The target is a Fido domain-containing protein from Actinomycetota.

Target sequence: MKPLLPIPYEVVLRIHEDQIEKFGGMPGIRDEGLLESALAQPFASFGGVELYPSVVAKAARYGYGIIKNHPFADGNKRTGTALMFTFLRANGVRFKPRIEESYDVIITLAEGSMSYEELVSWIEAQI

Starting nanobody sequence, numbered sequentially along the chain: QVQLVETGGGLVQPGGSLRLSCAASGFFSDKDLAGWARQVPGKGLEWVSYISGSRYATYQSSVKGRFTISRDNAKSTVYLQMNSLKPEDTAVYYCARYEVEISGSSFEIVYDYWGQGTQVTVSS

This is the structural model for those sequences.
């Protein structure tokens, strides 16, 4: 059984660049340490046990981490959302939420009103 | 046909160091991802570290600060320097290489290649 693969760093940067190109905003990384932290967290472990073992848990951690850490100059909501969707799709999870609902969830998350666990539950309800 | 050959495993006391090498046929591109996974006795296969074509390295939290991954694309080789080894690092270490395709916001693993593994044993 193969381990789940982190999204390659170049892919993360490409996704961000694509969001800026399509929808505007200032390009670039605002805080590289916060970016590294957000990208490492989905694969964190304690005592040899993964903190986020499932595909959904890791995908949610990507979205949550980028939106909350705000590591890019602009496009953090869009990039976090795109990474979450990309990780789910790359791992064979069909995730087709309604566009309005996705927007509301992402705004709620960015405002600090939604917990990580609530994000996970929302994704699980959409599968 | 890509082949991966790991070297550098062995028996070491706690606190010791080992350097693993993984030689691959062919050249790595900027799109290739390379790294190490390990099979801990009684547990599944887990990622240890990987390094991207841009040399960005990611580490499992239990090895961060102790292990250092690097790559030399000209020599088609990936290295894992393991310092401050602990008994829980005992495992068979596998080298892995992923060829990926990136298209806009799409990411896909096209091929993956694995070595046969090298045993690392950390024991008093």
């Amino acid at each position: 059984m193969k381990p789940l693969l982190p999204i390659p760093y170049e892919v993360v940067l490409r996704i961000h660049e694509d969001q800026i190109e399509k929808f505007g905003g200032m390009p670039g990384i605002r805080d590289e340490g916060l970016l590294e932290s957000a990208l490492a967290q989905p694969f964190a472990s304690f005592g040899g046990v993964e903190l986020y073992p499932s595909v959904v848990a890791k995908a949610a951690r990507y979205g949550y981490g980028i939106i909350k850490n705000h590591p890019f100059a602009d496009g953090n909501k869009r990039t976090g959302t795109a990474l979450m969707f990309t990780f789910l799709r790359a791992n064979g999870v069909r995730f087709k939420p309604r566009i309005e609902e996705s927007y509301d969830v992402i705004i709620t998350l960015a405002e600090g009103s939604m917990s990580y666990e609530e994000l996970v539950s929302w994704i699980e309800a959409q599968i | 046909q890509v082949q991966l050959v790991e070297t550098g495993g062995g028996l070491v006391q706690p606190g010791g160091s080992l350097r693993l090498s993984c030689a691959a046929s062919g050249f790595f591109s900027d799109k290739d991802l390379a790294g190490w996974a390990r099979q801990v006795p009684g547990k599944g296969l887990e990622w240890v570290s990987y390094i991207s074509g841009s040399r960005y390295a990611t580490y499992q939290s239990s090895v961060k600060g102790r292990f250092t991954i690097s790559r030399d694309n000209a020599k088609s080789t990936v290295y894992l320097q393991m310092n401050s080894l602990k008994p829980e690092d005992t495992a068979v270490y596998y080298c892995a290489r992923y060829e990926v395709e990136i298209s806009g916001s799409s990411f896909e693993i096209v091929y993956d290649y694995w070595g046969q593994g090298t045993q690392v044993t950390v024991s008093s």

Every structure and every change in binding described here is a computed prediction, not a measurement.

We begin with G104S/F107Q, in the nanobody's CDR3. G104 has no lasting contact, while F107 rests against target P8, V11, T86 and A90. The pair is predicted to impair binding severely, so the starting design remains our baseline. The variant cannot be placed reliably on the target. Putting a polar amide into a largely nonpolar patch is the likely cost, though the two mutations are not tested separately.

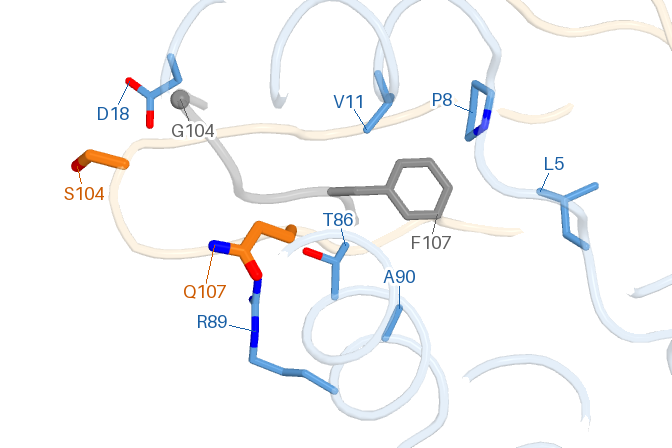
G104S/F107Q laid onto the earlier design's pose, with old side chains in gray, new ones in orange, and target residues including P8, V11, T86 and A90 in blue. In every panel, a dashed line is a polar contact in that particular model; a bond that most other predictions lack is treated as absent in the text.

Next comes Y50D/D112E. In CDR2, Y50 lies against target P6 and hydrogen-bonds to the backbone of target I7; in CDR3, D112 forms a salt bridge with target K2. This step is predicted to be neutral and is not kept. E112 preserves the bridge, whereas D50 loses hold of the target. A new hydrogen bond from binder Q60 to target S45 may offer some compensation.

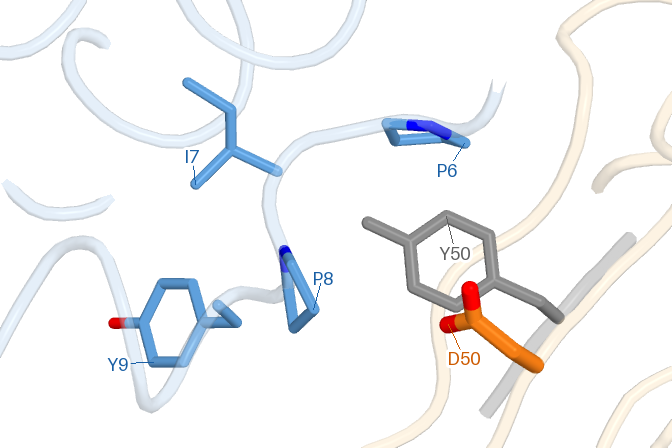
Y50D beside target P6, I7, P8 and Y9.

Now take Y98V/F107L/I109V, all in CDR3. Y98 and I109 both touch target L5, and F107 covers the patch around target V11. The variant ranks lower, and the baseline stands. No dependable bound structure emerges, but each replacement is smaller, so the loop plausibly fills this nonpolar surface less well.

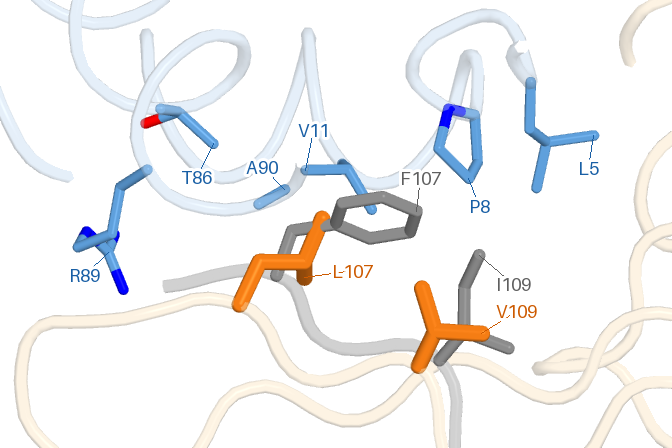
F107L/I109V laid onto the earlier design's pose, near target L5, P8, V11, T86 and A90.

R55G/F107Y pairs a CDR2 position that has no steady contact with that same phenylalanine over target V11. It is predicted to improve binding greatly and becomes the baseline. Y107 keeps the old ring's partners and adds target I7, while binder K64 gains a salt bridge to target E36. The tyrosine may fit the patch more fully, but G55, though still out of contact, could contribute by letting CDR2 turn more easily.

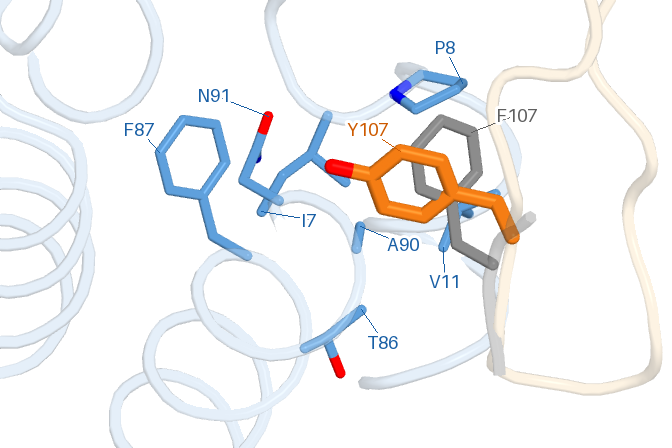
F107Y among target I7, P8, V11, T86 and A90.

From here we try S54R. This CDR2 serine hydrogen-bonds to target E10 through both its side chain and its backbone. The mutation is expected to hurt, and we leave it behind. R54 keeps the backbone bond but loses the side-chain one, and no salt bridge replaces it. An opposite charge nearby seems a poor substitute for a well-placed hydroxyl.

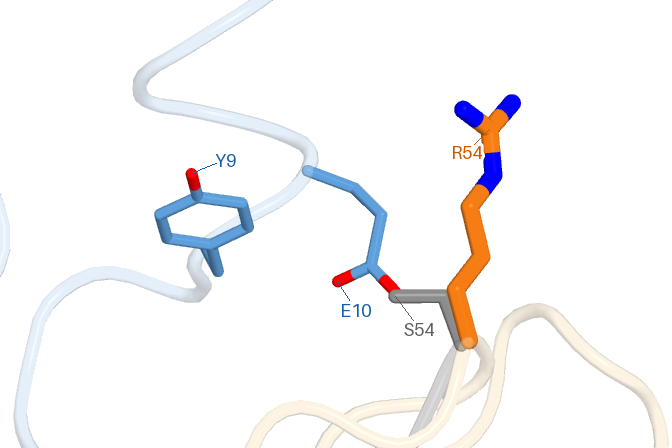
S54R next to target Y9 and E10.

One position earlier is G53R, at a glycine that only grazes target E10. It ranks lower than the baseline and is dropped. The arginine finds no stable partner, and binder S54 loses its backbone bond to target E10. Glycine probably permits a loop shape that presents its neighbor well.

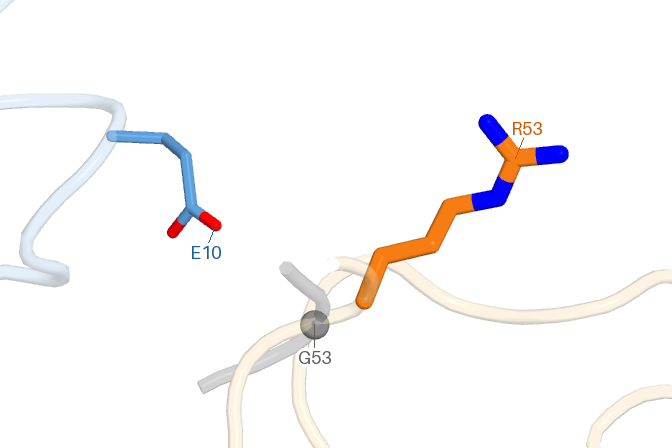
G53R with target E10.

Consider L33V/S103E. In the current baseline, L33 of CDR1 touches target L5 and P8, while S103 of CDR3 has no regular partner. Predicted binding is essentially unchanged, so the baseline stays. V33 holds on to target P8 alone, and E103 remains unengaged. This step cannot tell us whether both mutations are harmless or their effects cancel.

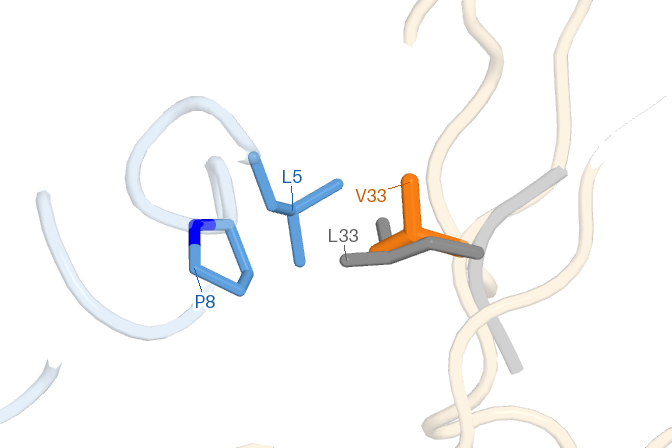
L33V beside target L5 and P8.

With S106V we change a CDR3 serine that just brushes target R89. The mutation is predicted to be deleterious and is set aside. Valine does settle against that arginine, but binder E46 and Q60 lose contacts with target S45, and binder L33 loses target L5. The local gain may come at the price of shifting the wider interface.

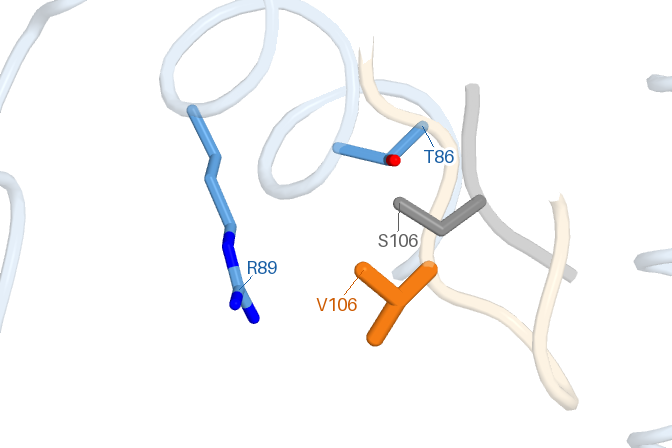
S106V near target T86 and R89.

The next step is S52I/G53P/Y98F. In CDR2, S52 hydrogen-bonds to target E10 and G53 skims it; in CDR3, Y98 leans on target L5. Together the mutations are predicted to impair binding, and none is kept. F98 retains its contact, and I52 meets target Y9 and E10, but the hydrogen bonds from binder positions 52 and 54 disappear. That loss is a likely cause, since isoleucine has no polar side-chain group and proline restricts the backbone.

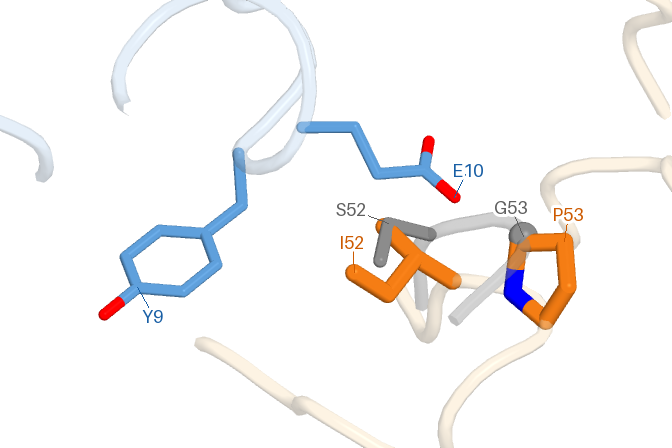
S52I/G53P facing target Y9 and E10.

Now we take L33V alone, again shortening the leucine that touches target L5 and P8. It ranks higher and gives us a new baseline. Here V33 keeps target L5, binder W47 reaches target F43, and binder Y98 hydrogen-bonds to the backbone of target P3. The smaller side chain may let its neighbors settle. The comparison also suggests that S103E cancelled a benefit earlier, for reasons the contacts do not reveal.

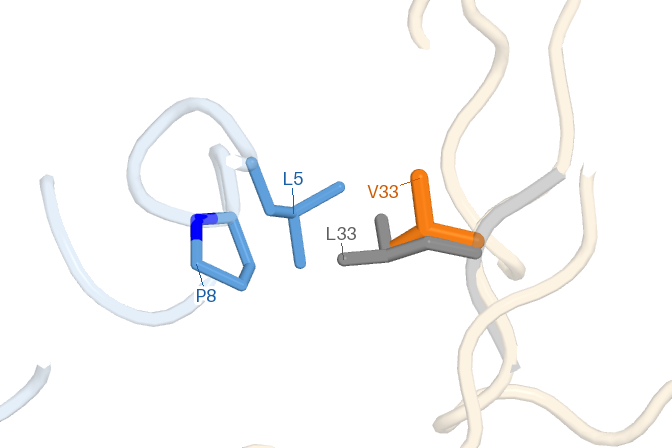
L33V with target L5 and P8.

Y98L/Y107W changes two CDR3 tyrosines. Y98 touches target L5 and bonds to the backbone of target P3, while Y107 covers target I7, P8, V11, T86 and A90. This is expected to hurt badly, and the baseline holds. L98 keeps the nonpolar contact without the hydrogen bond, and W107 meets the same residues as before. Either the lost ring and hydroxyl at 98 or the extra bulk at 107 could be responsible.

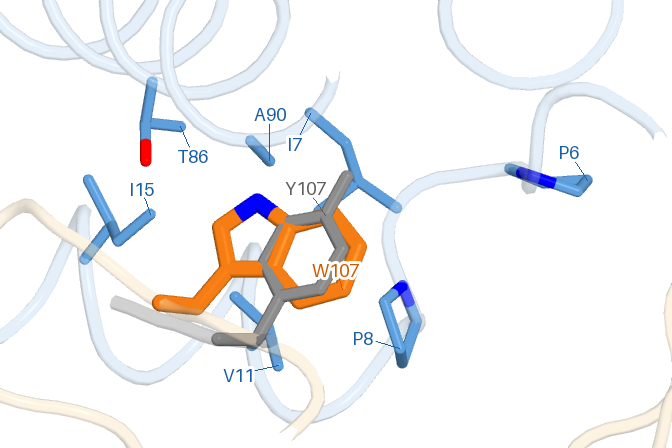
Y107W among target I7, P8, V11, T86 and A90.

In S52Y/Y107F, we replace the serine bonded to target E10 and take the hydroxyl off the ring over target V11. The variant ranks far lower and is discarded. F107 keeps the tyrosine's partners, but Y52 gives up the hydrogen bond and lies against target P8. Binder Q60 also loses contacts along target F43, A44 and S45. The bulky residue at 52 is the likelier cause, although it is not isolated.

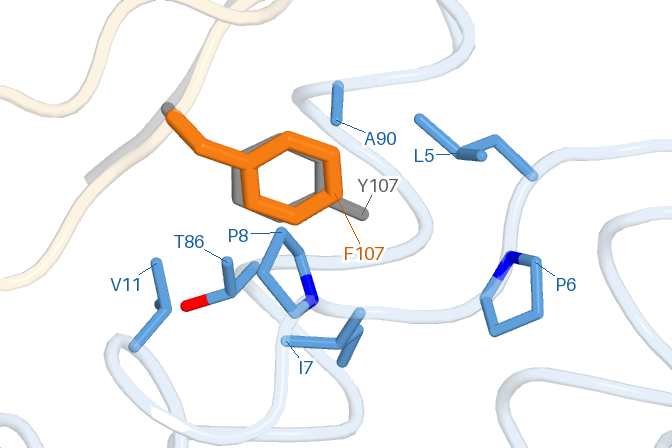
Y107F near target I7, P8, V11, T86 and A90.

We turn to Y56N/D112F, which involves two loops. In CDR2, Y56 rests on target Y9; in CDR3, D112 lies alongside target K2 and forms a salt bridge with it. The pair is predicted to be strongly deleterious, so we keep the baseline. The bound structure is too uncertain to tell us what the new residues touch. On chemical grounds, asparagine offers much less surface to the target's ring, and phenylalanine cannot balance a lysine's charge, so either mutation could be costly.

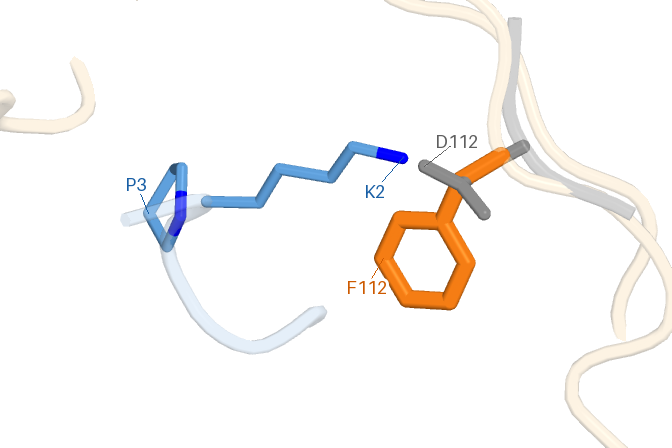
D112F laid onto the earlier design's pose, beside target K2 and P3.

Then comes S52E/T58L/Y107F. Again S52 starts out bonded to target E10 and Y107 sits over target V11, while T58 in CDR2 only just reaches target A40. The combination is predicted to be beneficial, and we carry all three forward. E52 hydrogen-bonds to the backbone of target Y9 and E10, and L58 nestles against target E36, L39 and A40. F107 trades target P8 for F87 and bonds through its backbone to target T86. These gains apparently outweigh any repulsion between binder E52 and target E10. Notice that target Y9 and E10 lie at the start of a helix, where exposed backbone NH groups often welcome a carboxylate.

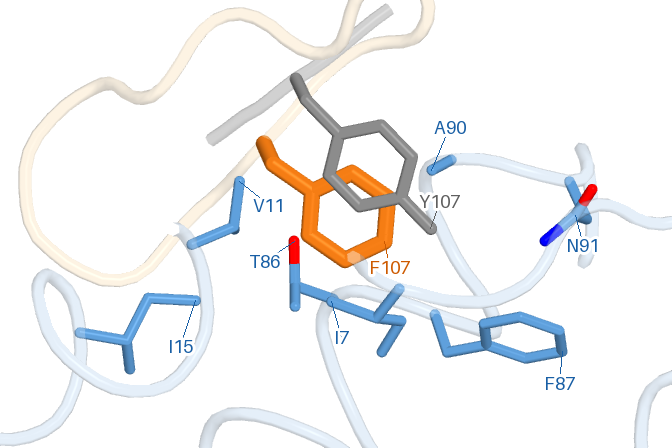
Y107F among target I7, V11, T86, F87 and A90.

On this baseline we try F28I/F107Y. F28, in CDR1, has no consistent contact with the target, while F107 touches target I7, V11, T86, F87 and A90. The variant ranks higher, and both mutations join the baseline. I28 is likewise unengaged. Y107 gives up target F87 but keeps the other partners and the backbone bond to target T86. Elsewhere, binder Q60 picks up target F43 and A44, while binder Y50 lets go of target I7 and P8. Both steps containing F107Y rank higher, which suggests a preference for tyrosine, but each includes a second mutation, and here the contacts offer no clear explanation.

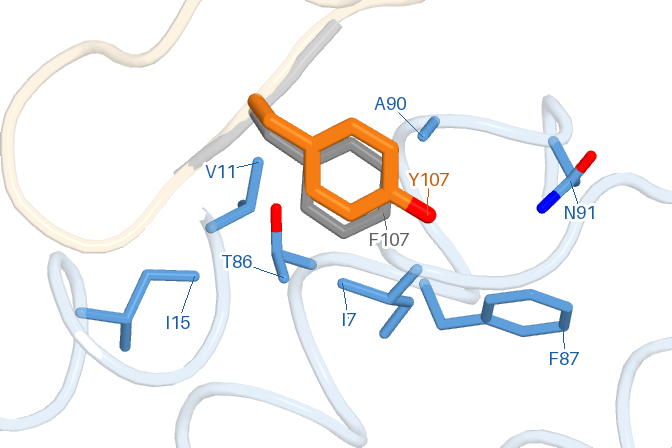
F107Y surrounded by target I7, V11, T86, F87 and A90.

Y98I/I102L/D112Q changes three positions along CDR3. Y98 now covers target L5 and P8 and hydrogen-bonds to the backbone of target P6. I102 lies against target V11 and R14, and D112 touches target L5 as well as bridging to target K2. This step is predicted to impair binding greatly and is not carried forward. L102 meets the same partners as before, but I98 retains only target L5, and Q112 hardly reaches target K2. The losses at 98 and 112 are the more plausible cause, since a ring, a hydrogen bond and a charge pair all go at once.

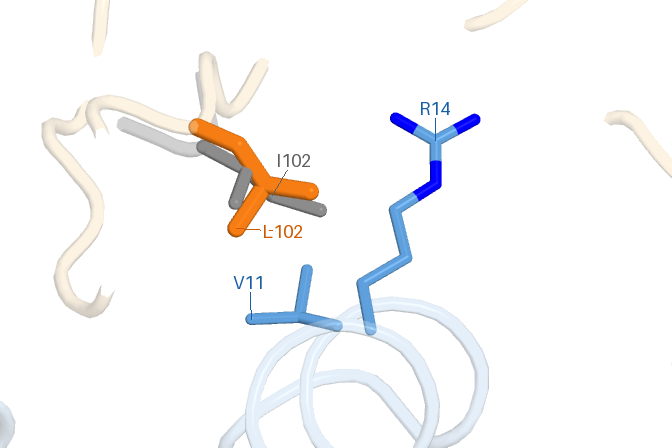
I102L next to target V11 and R14.

Now consider Y50I/S54R/D112F. Y50 sits against target P6 and bonds to the backbone of target Y9, S54 hydrogen-bonds to target E10, and D112 has its salt bridge with target K2. The mutations are expected to hurt, and the baseline is unchanged. I50 keeps target P6 without the hydrogen bond. R54 does form a salt bridge with target E10 this time, and F112 spreads over target K2, P3 and L5. These contacts seemingly fail to repay the polar interactions given up, which also include the bond from binder S105 to target D18.

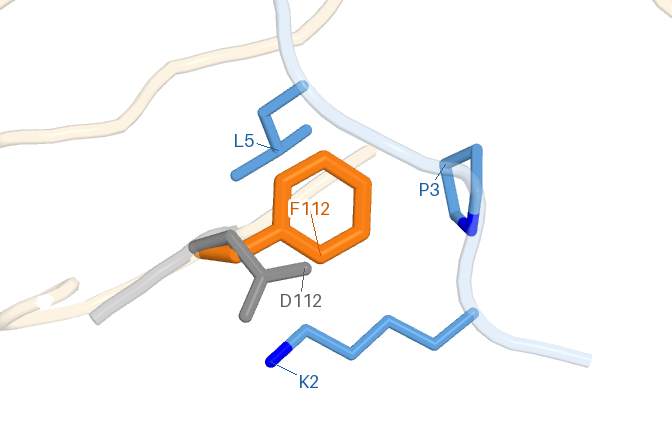
D112F beside target K2, P3 and L5.

The best design of the series is therefore the baseline reached with F28I/F107Y. It differs from the start by F28I/L33V/S52E/R55G/T58L/F107Y, ranks far higher than the start, and has a confidently predicted interface.

Final nanobody sequence: QVQLVETGGGLVQPGGSLRLSCAASGFISDKDVAGWARQVPGKGLEWVSYIEGSGYALYQSSVKGRFTISRDNAKSTVYLQMNSLKPEDTAVYYCARYEVEISGSSYEIVYDYWGQGTQVTVSS

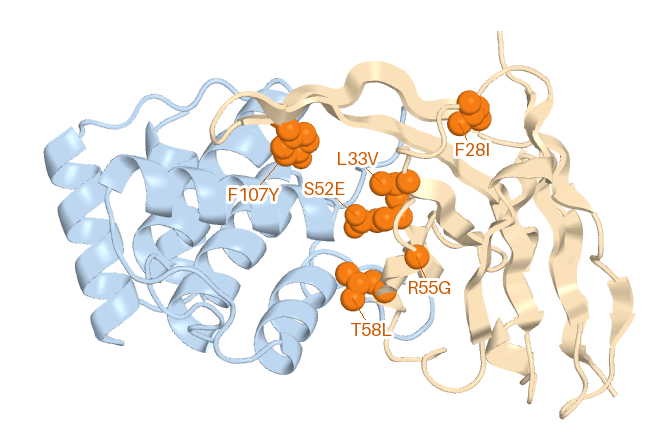
The whole final complex, with the target in pale blue, the binder in pale orange, and the side chains that differ from the start as orange spheres.

So what does this target want from a binder? The predictions favor aromatic cover from CDR3 over its nonpolar surface. Binder position 107 lies over target I7, V11, T86 and A90, where tyrosine appears best and phenylalanine is workable. Variants with glutamine, leucine or tryptophan there rank lower, though each carries other mutations. At 98, tyrosine both covers target L5 and bonds to the nearby backbone, and every combination replacing it ranks lower. Around these, binder V33, W47 and I109 supply nonpolar contacts along the target's N-terminal stretch, with valine preferred to leucine at 33.

In CDR2, the predictions favor well-placed hydrogen bonds around target Y9 and E10: glutamate or serine at 52 and serine at 54, with glycine between them. The best design also has tyrosine at 56 against target Y9, leucine at 58 against target E36, and framework residues E46 and Q60 holding the loop around target S45. At 112, the predictions favor an acidic side chain to pair with target K2.

They argue against arginine at binder positions 53 or 54 and valine at 106, each of which ranks lower on its own. Less directly, they discourage a bulky uncharged residue at 52 and removing the charge at 112. A new contact is not expected to help if it costs the hydrogen bonds and charge pairing already in place.